The starting design is a nanobody (VHH) modelled against a DUF971 domain-containing protein from Verrucomicrobiaceae. It lays its three binding loops and part of its framework across the target's helices and neighbouring loops.

Target sequence: MIHAPCMASAFAQATVIGNELAIAFADGEELYLPLPMLRRACPCASCQGEPDALGRVVKPVVELGPRAFDLVKIDPIGGYALQFGWGDGHATGLYSFDYLRQLSLLGE

Starting nanobody: QLQLVESGGGLVQAGGSLRLSCTASGSANYMGWFRQGPGKEREFVAYIFRIDDYTYYADSVKGRFTISRDNAKNTLYLQMNSLKSEDTAVYYCAAIRLYSSSKTVWGKGTRVTVSS

All structures and binding effects described here come from computation, and none has been measured at the bench. Numbering is sequential along each chain and follows no antibody scheme.

The binder's Phe49, Ile51, Asp52 and Tyr54 gather around target Arg40. Binder Asn29 and Leu98 meet target Gln48, while binder Ile96 rests against target Tyr99 and Gln102. Near the target's C-terminus, Leu106 touches the binder's Tyr30, Phe34 and Tyr47. Each design is compared with the reference, the best design so far, beginning with this one.

## Design 1: D52L/Y54K

Binder Asp52 forms a salt bridge with target Arg40 and touches Leu64, while binder Tyr54 leans on the same arginine. Predicted affinity is far lower, and no reliable pose emerges. Removing a negative charge and adding a positive one beside an arginine is plausibly costly, though the two effects cannot be separated.

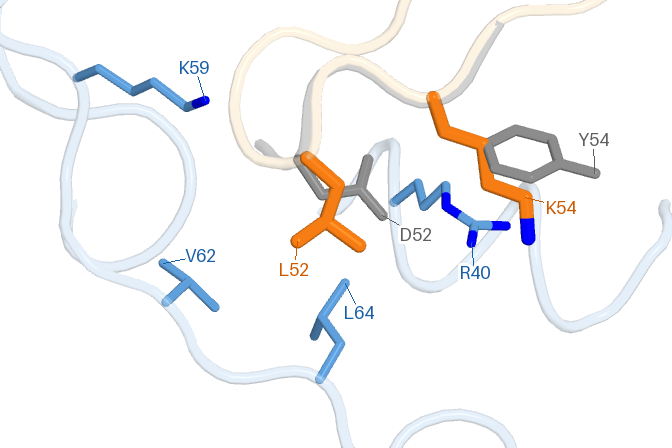
D52L/Y54K laid onto the reference pose near target Arg40 and Leu64, with old side chains gray, new ones orange and target residues blue. Only one of the repeated predictions is pictured each time, with dashes for its possible hydrogen bonds; the discussion ignores those that don't recur across predictions.

## Design 2: F49Y/R50K

Binder Phe49 covers target Met37, Arg40 and Ala41, and binder Arg50 hydrogen-bonds to the backbone of target Gln48. The calculation strongly disfavors the pair and cannot place the binder with confidence. Burying a new hydroxyl or losing arginine's hydrogen bond could be responsible.

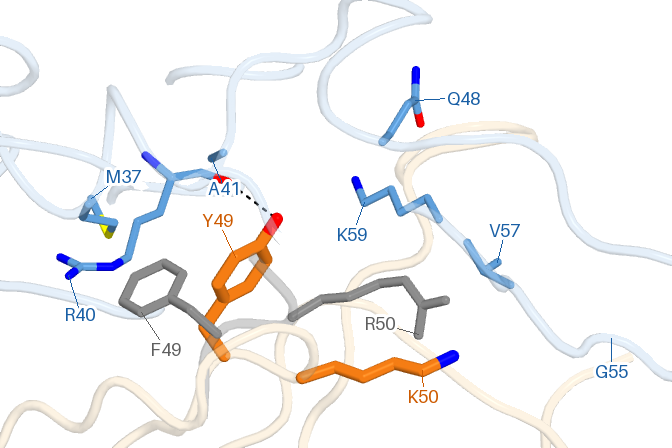
F49Y/R50K beside target Met37, Arg40, Ala41 and Gln48.

## Design 3: S100Y

Binder Ser100 has no consistent partner on the target. Predicted affinity is essentially unchanged, so the start remains the reference. The tyrosine finds no lasting contact either, which probably explains the result, although binder Leu98 now reaches target Pro43.

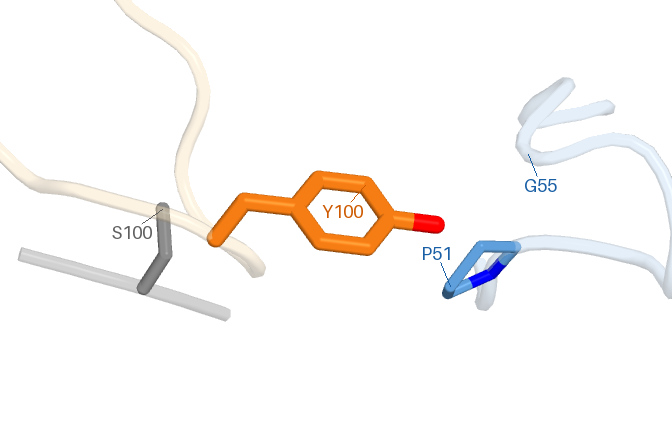
S100Y with target Pro51 and Gly55.

## Design 4: I51V

Binder Ile51 nestles among target Arg40, Cys47, Val62 and Leu64. With valine, predicted affinity is lower. The pose is too uncertain to read, but a side chain one carbon shorter may underfill this largely nonpolar pocket.

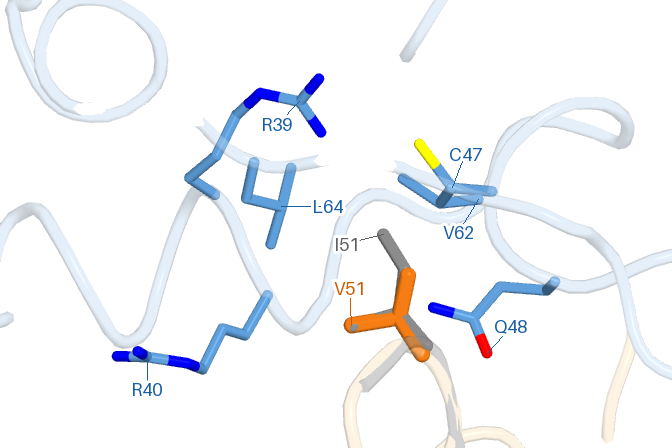
I51V among target Arg40, Cys47, Val62 and Leu64.

## Design 5: L98P

Leu98, in the binder's third loop, touches target Gln48. The edit is favored by the calculation, and this design becomes the reference. Proline keeps that contact and adds target Pro43 and Tyr99. Its compact ring probably fits this surface better and may also steady the loop.

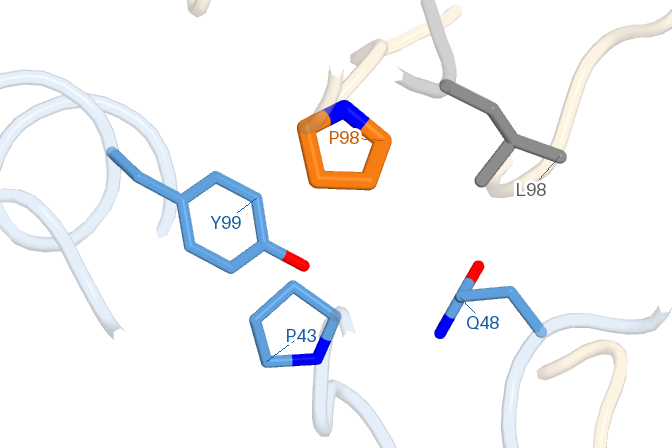
L98P near target Pro43, Gln48 and Tyr99, with the earlier binder laid onto the new pose.

## Design 6: D53Q/K103H

Binder Asp53 makes a salt bridge with target Lys59, while binder Lys103 only grazes target Gln102. The calculation has no clear preference, and neither edit is kept. Gln53 has no regular partner, and His103 stays as marginal as the lysine. The salt bridge seems dispensable, perhaps because water competes for those charges.

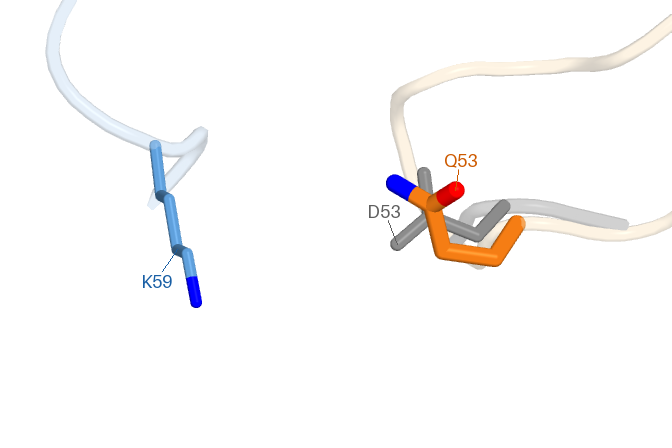
D53Q beside target Lys59.

## Design 7: I96W

Binder Ile96 lies against Tyr99 and Gln102 on a target helix. Predicted affinity falls sharply with tryptophan, and the model gives no trustworthy placement. The indole is probably too bulky for the space against the helix.

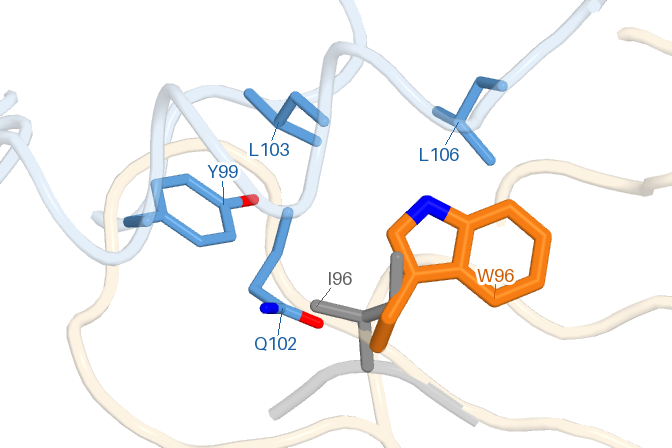
I96W laid onto the reference pose, facing target Tyr99, Gln102, Leu103 and Leu106.

## Design 8: R50E

In the current reference, binder Arg50 lies along target Val57 and hydrogen-bonds to its backbone. Reversing the charge leaves predicted affinity about level, and arginine stays. Glu50 makes a backbone hydrogen bond with target Lys59 instead, suggesting that positive charge is not essential here.

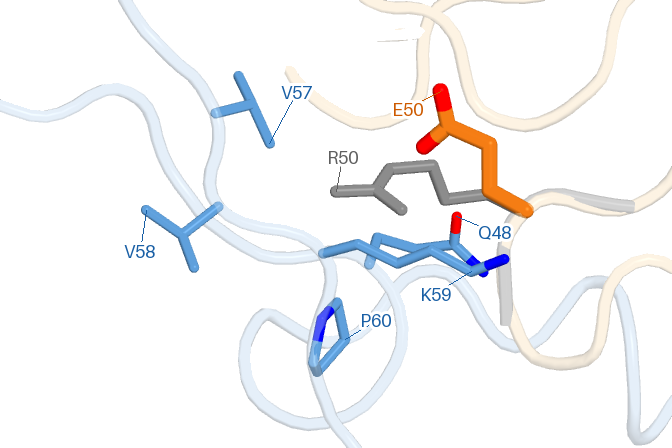
R50E alongside target Val57 and Lys59.

## Design 9: Y47R/S100Y

Binder Tyr47 rests on target Leu106, while binder Ser100 still lacks a steady partner. Predicted affinity is higher, and both edits enter the reference. Arg47 reaches target Gly107 and hydrogen-bonds to its backbone, and Tyr100 just brushes target Pro51. Target Leu106 gains contacts with binder Thr104 and Trp106, plus a hydrogen bond from binder Tyr30 to its backbone. Since S100Y alone was neutral, Y47R is the likelier contributor, though that comparison predates Pro98.

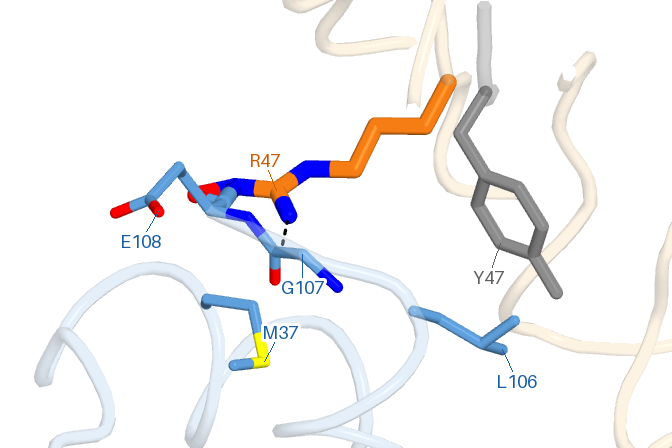
Y47R near target Leu106, Gly107 and Glu108.

## Design 10: I51S

Binder Ile51 occupies the pocket lined by target Arg40, Cys47, Val62 and Leu64. Serine is heavily disfavored by the calculation. It touches Arg40 and hydrogen-bonds to its backbone but loses the rest of the pocket. A polar bond apparently cannot replace that nonpolar packing.

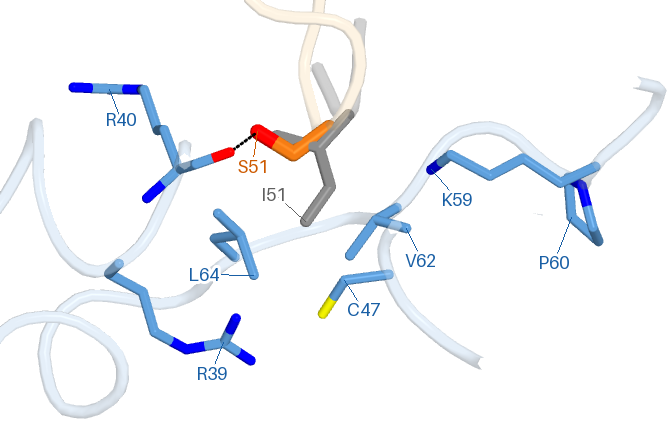
I51S with target Arg40, Cys47, Val62 and Leu64.

## Design 11: N29M/R47V

Binder Asn29 hydrogen-bonds to the backbone of target Arg40 and touches Gln48, while binder Arg47 bonds to the backbone of target Gly107. The calculation favors the pair, which is carried forward. Met29 spreads over target Ala41, Pro43, Gln48 and Tyr99. Val47 settles on target Leu106, joined by binder Phe44 and Phe49, and binder Phe34 meets target Leu105. The added packing seems to outweigh lost polar links, including those of binder Tyr30 and Asp53, but neither edit can be credited alone.

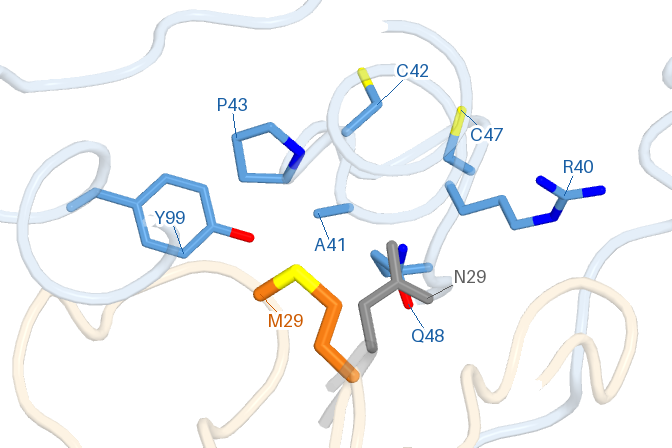
N29M among target Ala41, Pro43, Gln48 and Tyr99.

## Design 12: D52Y

Binder Asp52 pairs its charge with target Arg40 and also contacts Leu64. Predicted affinity is much lower, with no dependable pose. Together with design 1, this suggests that the site needs a small acidic side chain, although charge and size are not tested separately.

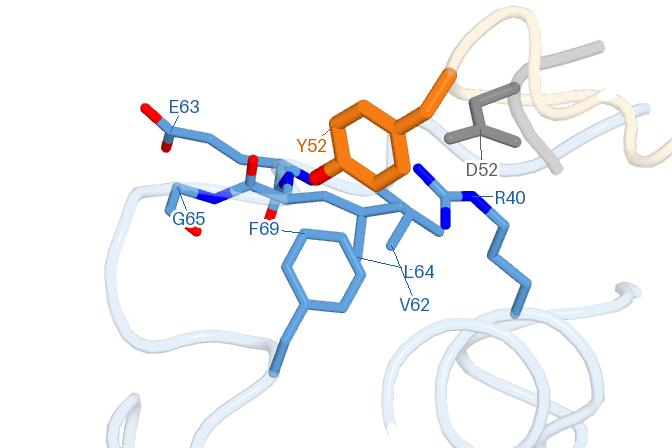
D52Y laid onto the reference pose beside target Arg40 and Leu64.

## Design 13: Y30N/Y54E

Binder Tyr30 contacts target Leu103 and Leu106, and binder Tyr54 flanks target Arg40. This combination is disfavored by the calculation. Glu54 still touches the arginine, but Asn30 only skims the target around Ala41, and binder Met29 loses target Pro43 and Tyr99. Thinner packing by the first loop may be the cost, despite gains elsewhere, though either edit could contribute.

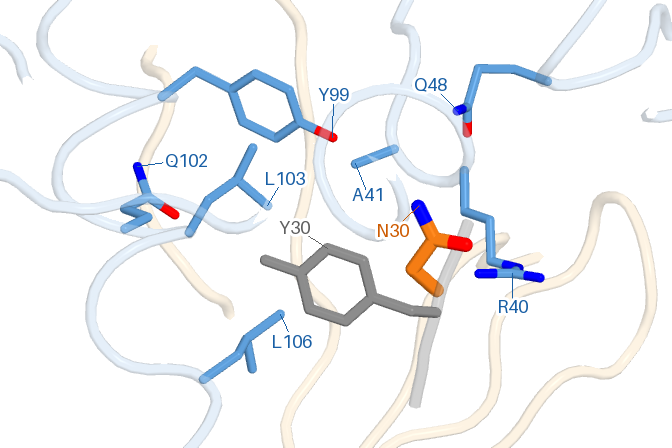
Y30N with target Ala41, Tyr99, Leu103 and Leu106.

## Design 14: Y30I

Here binder Tyr30, against target Leu103 and Leu106, changes alone. Predicted affinity rises, making this the reference. Ile30 sits on target Ala41 instead, and binder Met29 trades target Pro43 and Tyr99 for Cys42. Binder Phe44 reaches target Gly107, and binder Asp53 regains its salt bridge. A compact nonpolar residue may let the loop seat better, though these mixed changes offer no single explanation.

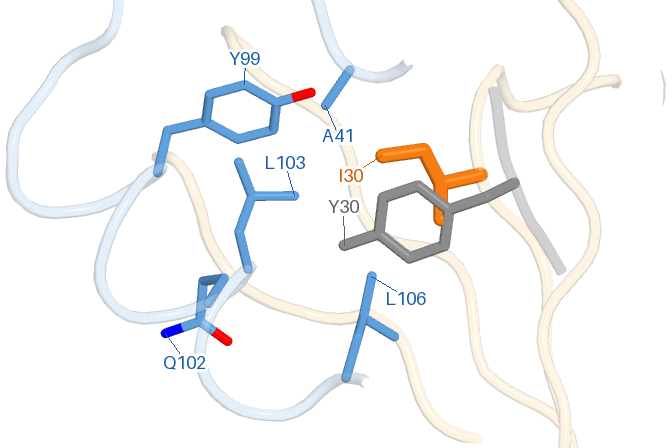
Y30I near target Ala41, Leu103 and Leu106.

## Design 15: I51W

Binder Ile51 still lies between target Arg40, Cys47, Val62 and Leu64. The calculation disfavors tryptophan. It lies outside that pocket, along the target loop from Val57 to Pro60, and hydrogen-bonds to the backbone of target Gln48. Binder Asp52 loses packing and Asp53 its salt bridge, so the ring is probably too large to fit and disturbs its neighbours.

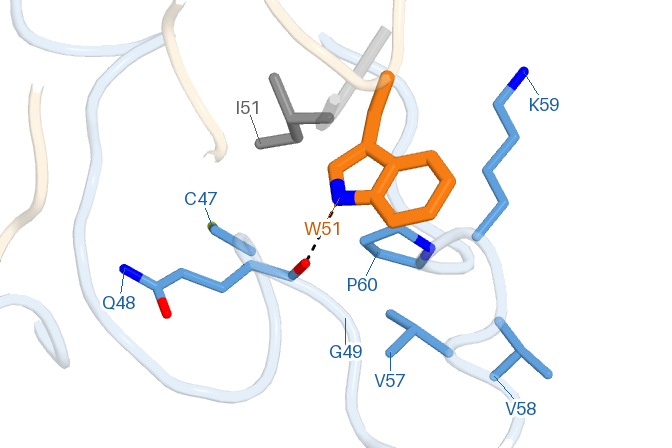
I51W with target Gln48 and the stretch from Val57 to Pro60.

## Design 16: R50Y

Binder Arg50 now hydrogen-bonds to the backbone of target Gln48 and touches Val57. Predicted affinity is lower with tyrosine. It bonds to the backbones of target Val57 and Lys59, while binder Ser102 loses target Asp98. The contacts do not clearly explain the drop, but since glutamate was tolerated, a rigid ring may suit this spot less than a flexible chain.

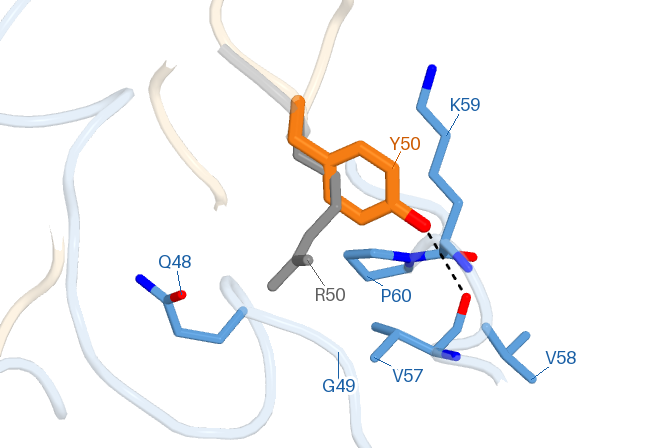
R50Y beside target Gln48, Val57 and Lys59.

## Design 17: I51P

Proline replaces binder Ile51, which spans target Arg40, Cys47, Val62 and Leu64. The result is a far lower predicted affinity. Pro51 makes only glancing contact with target Arg40 and Lys59, binder Asp52 loses target Leu64, and the Asp53 salt bridge breaks. Proline likely leaves the pocket empty and may distort the loop.

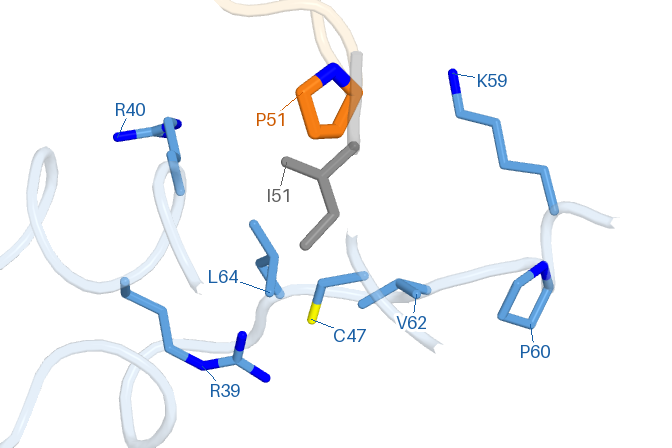
I51P with target Arg40, Lys59, Val62 and Leu64.

## Design 18: V47Y

Binder Val47 touches target Leu106, and this edit restores the starting tyrosine. The reversion is disfavored by the calculation, so valine stays. Tyr47 also touches Leu106, but binder Ile30 shifts from target Ala41 to Leu106, and binder Phe34 loses target Leu105. The larger ring may keep its neighbours from seating as well.

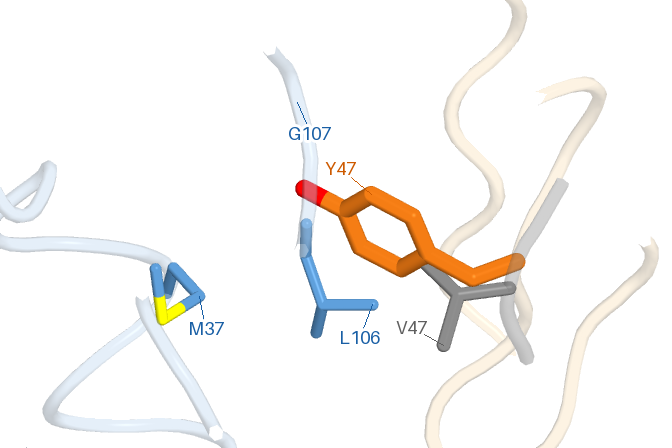
V47Y near target Met37, Leu106 and Gly107.

## The final design and what the target wants

Design 14 is the best overall, with far higher predicted affinity than the start and a confidently modelled interface. Relative to the start, it carries N29M/Y30I/Y47V/L98P/S100Y.

Final sequence: QLQLVESGGGLVQAGGSLRLSCTASGSAMIMGWFRQGPGKEREFVAVIFRIDDYTYYADSVKGRFTISRDNAKNTLYLQMNSLKSEDTAVYYCAAIRPYYSSKTVWGKGTRVTVSS

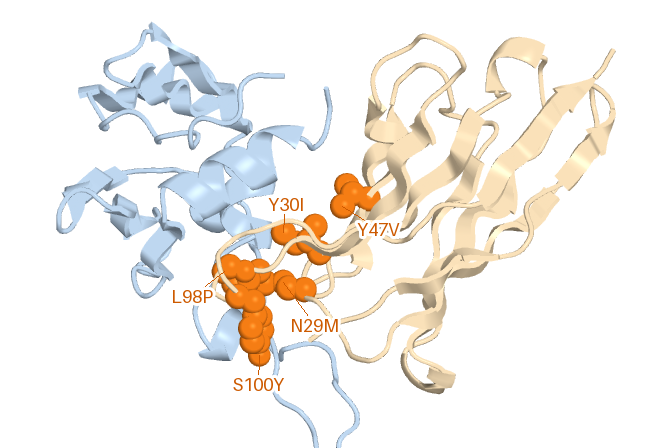
The whole final complex, with the target pale blue, the binder pale orange and side chains that differ from the start as orange spheres.

The predictions favor an interface built around target Arg40 and its adjoining pocket. Binder position 51 prefers isoleucine: valine and tryptophan lower predicted affinity, and serine and proline lower it greatly. Next to it, the calculation favors keeping Asp52 paired with the arginine. Binder Phe49 and Tyr54 complete this cluster, although they were changed only in paired edits and their individual importance is uncertain.

Around that core, the predictions favor nonpolar side chains of modest size: binder Ile30 on target Ala41, Pro98 against target Pro43 and Tyr99, and Val47 on target Leu106. Binder Met29 fits the pattern but was never tested alone, and Ile96 is best left in place against the target helix.

The calculation is more tolerant of charge changes at binder positions 50 and 53 and of the edits tried at 100 and 103. It argues against bulky aromatics at binder positions 47, 50, 51, 52 and 96, and against giving up the pocket's nonpolar packing for a hydrogen bond.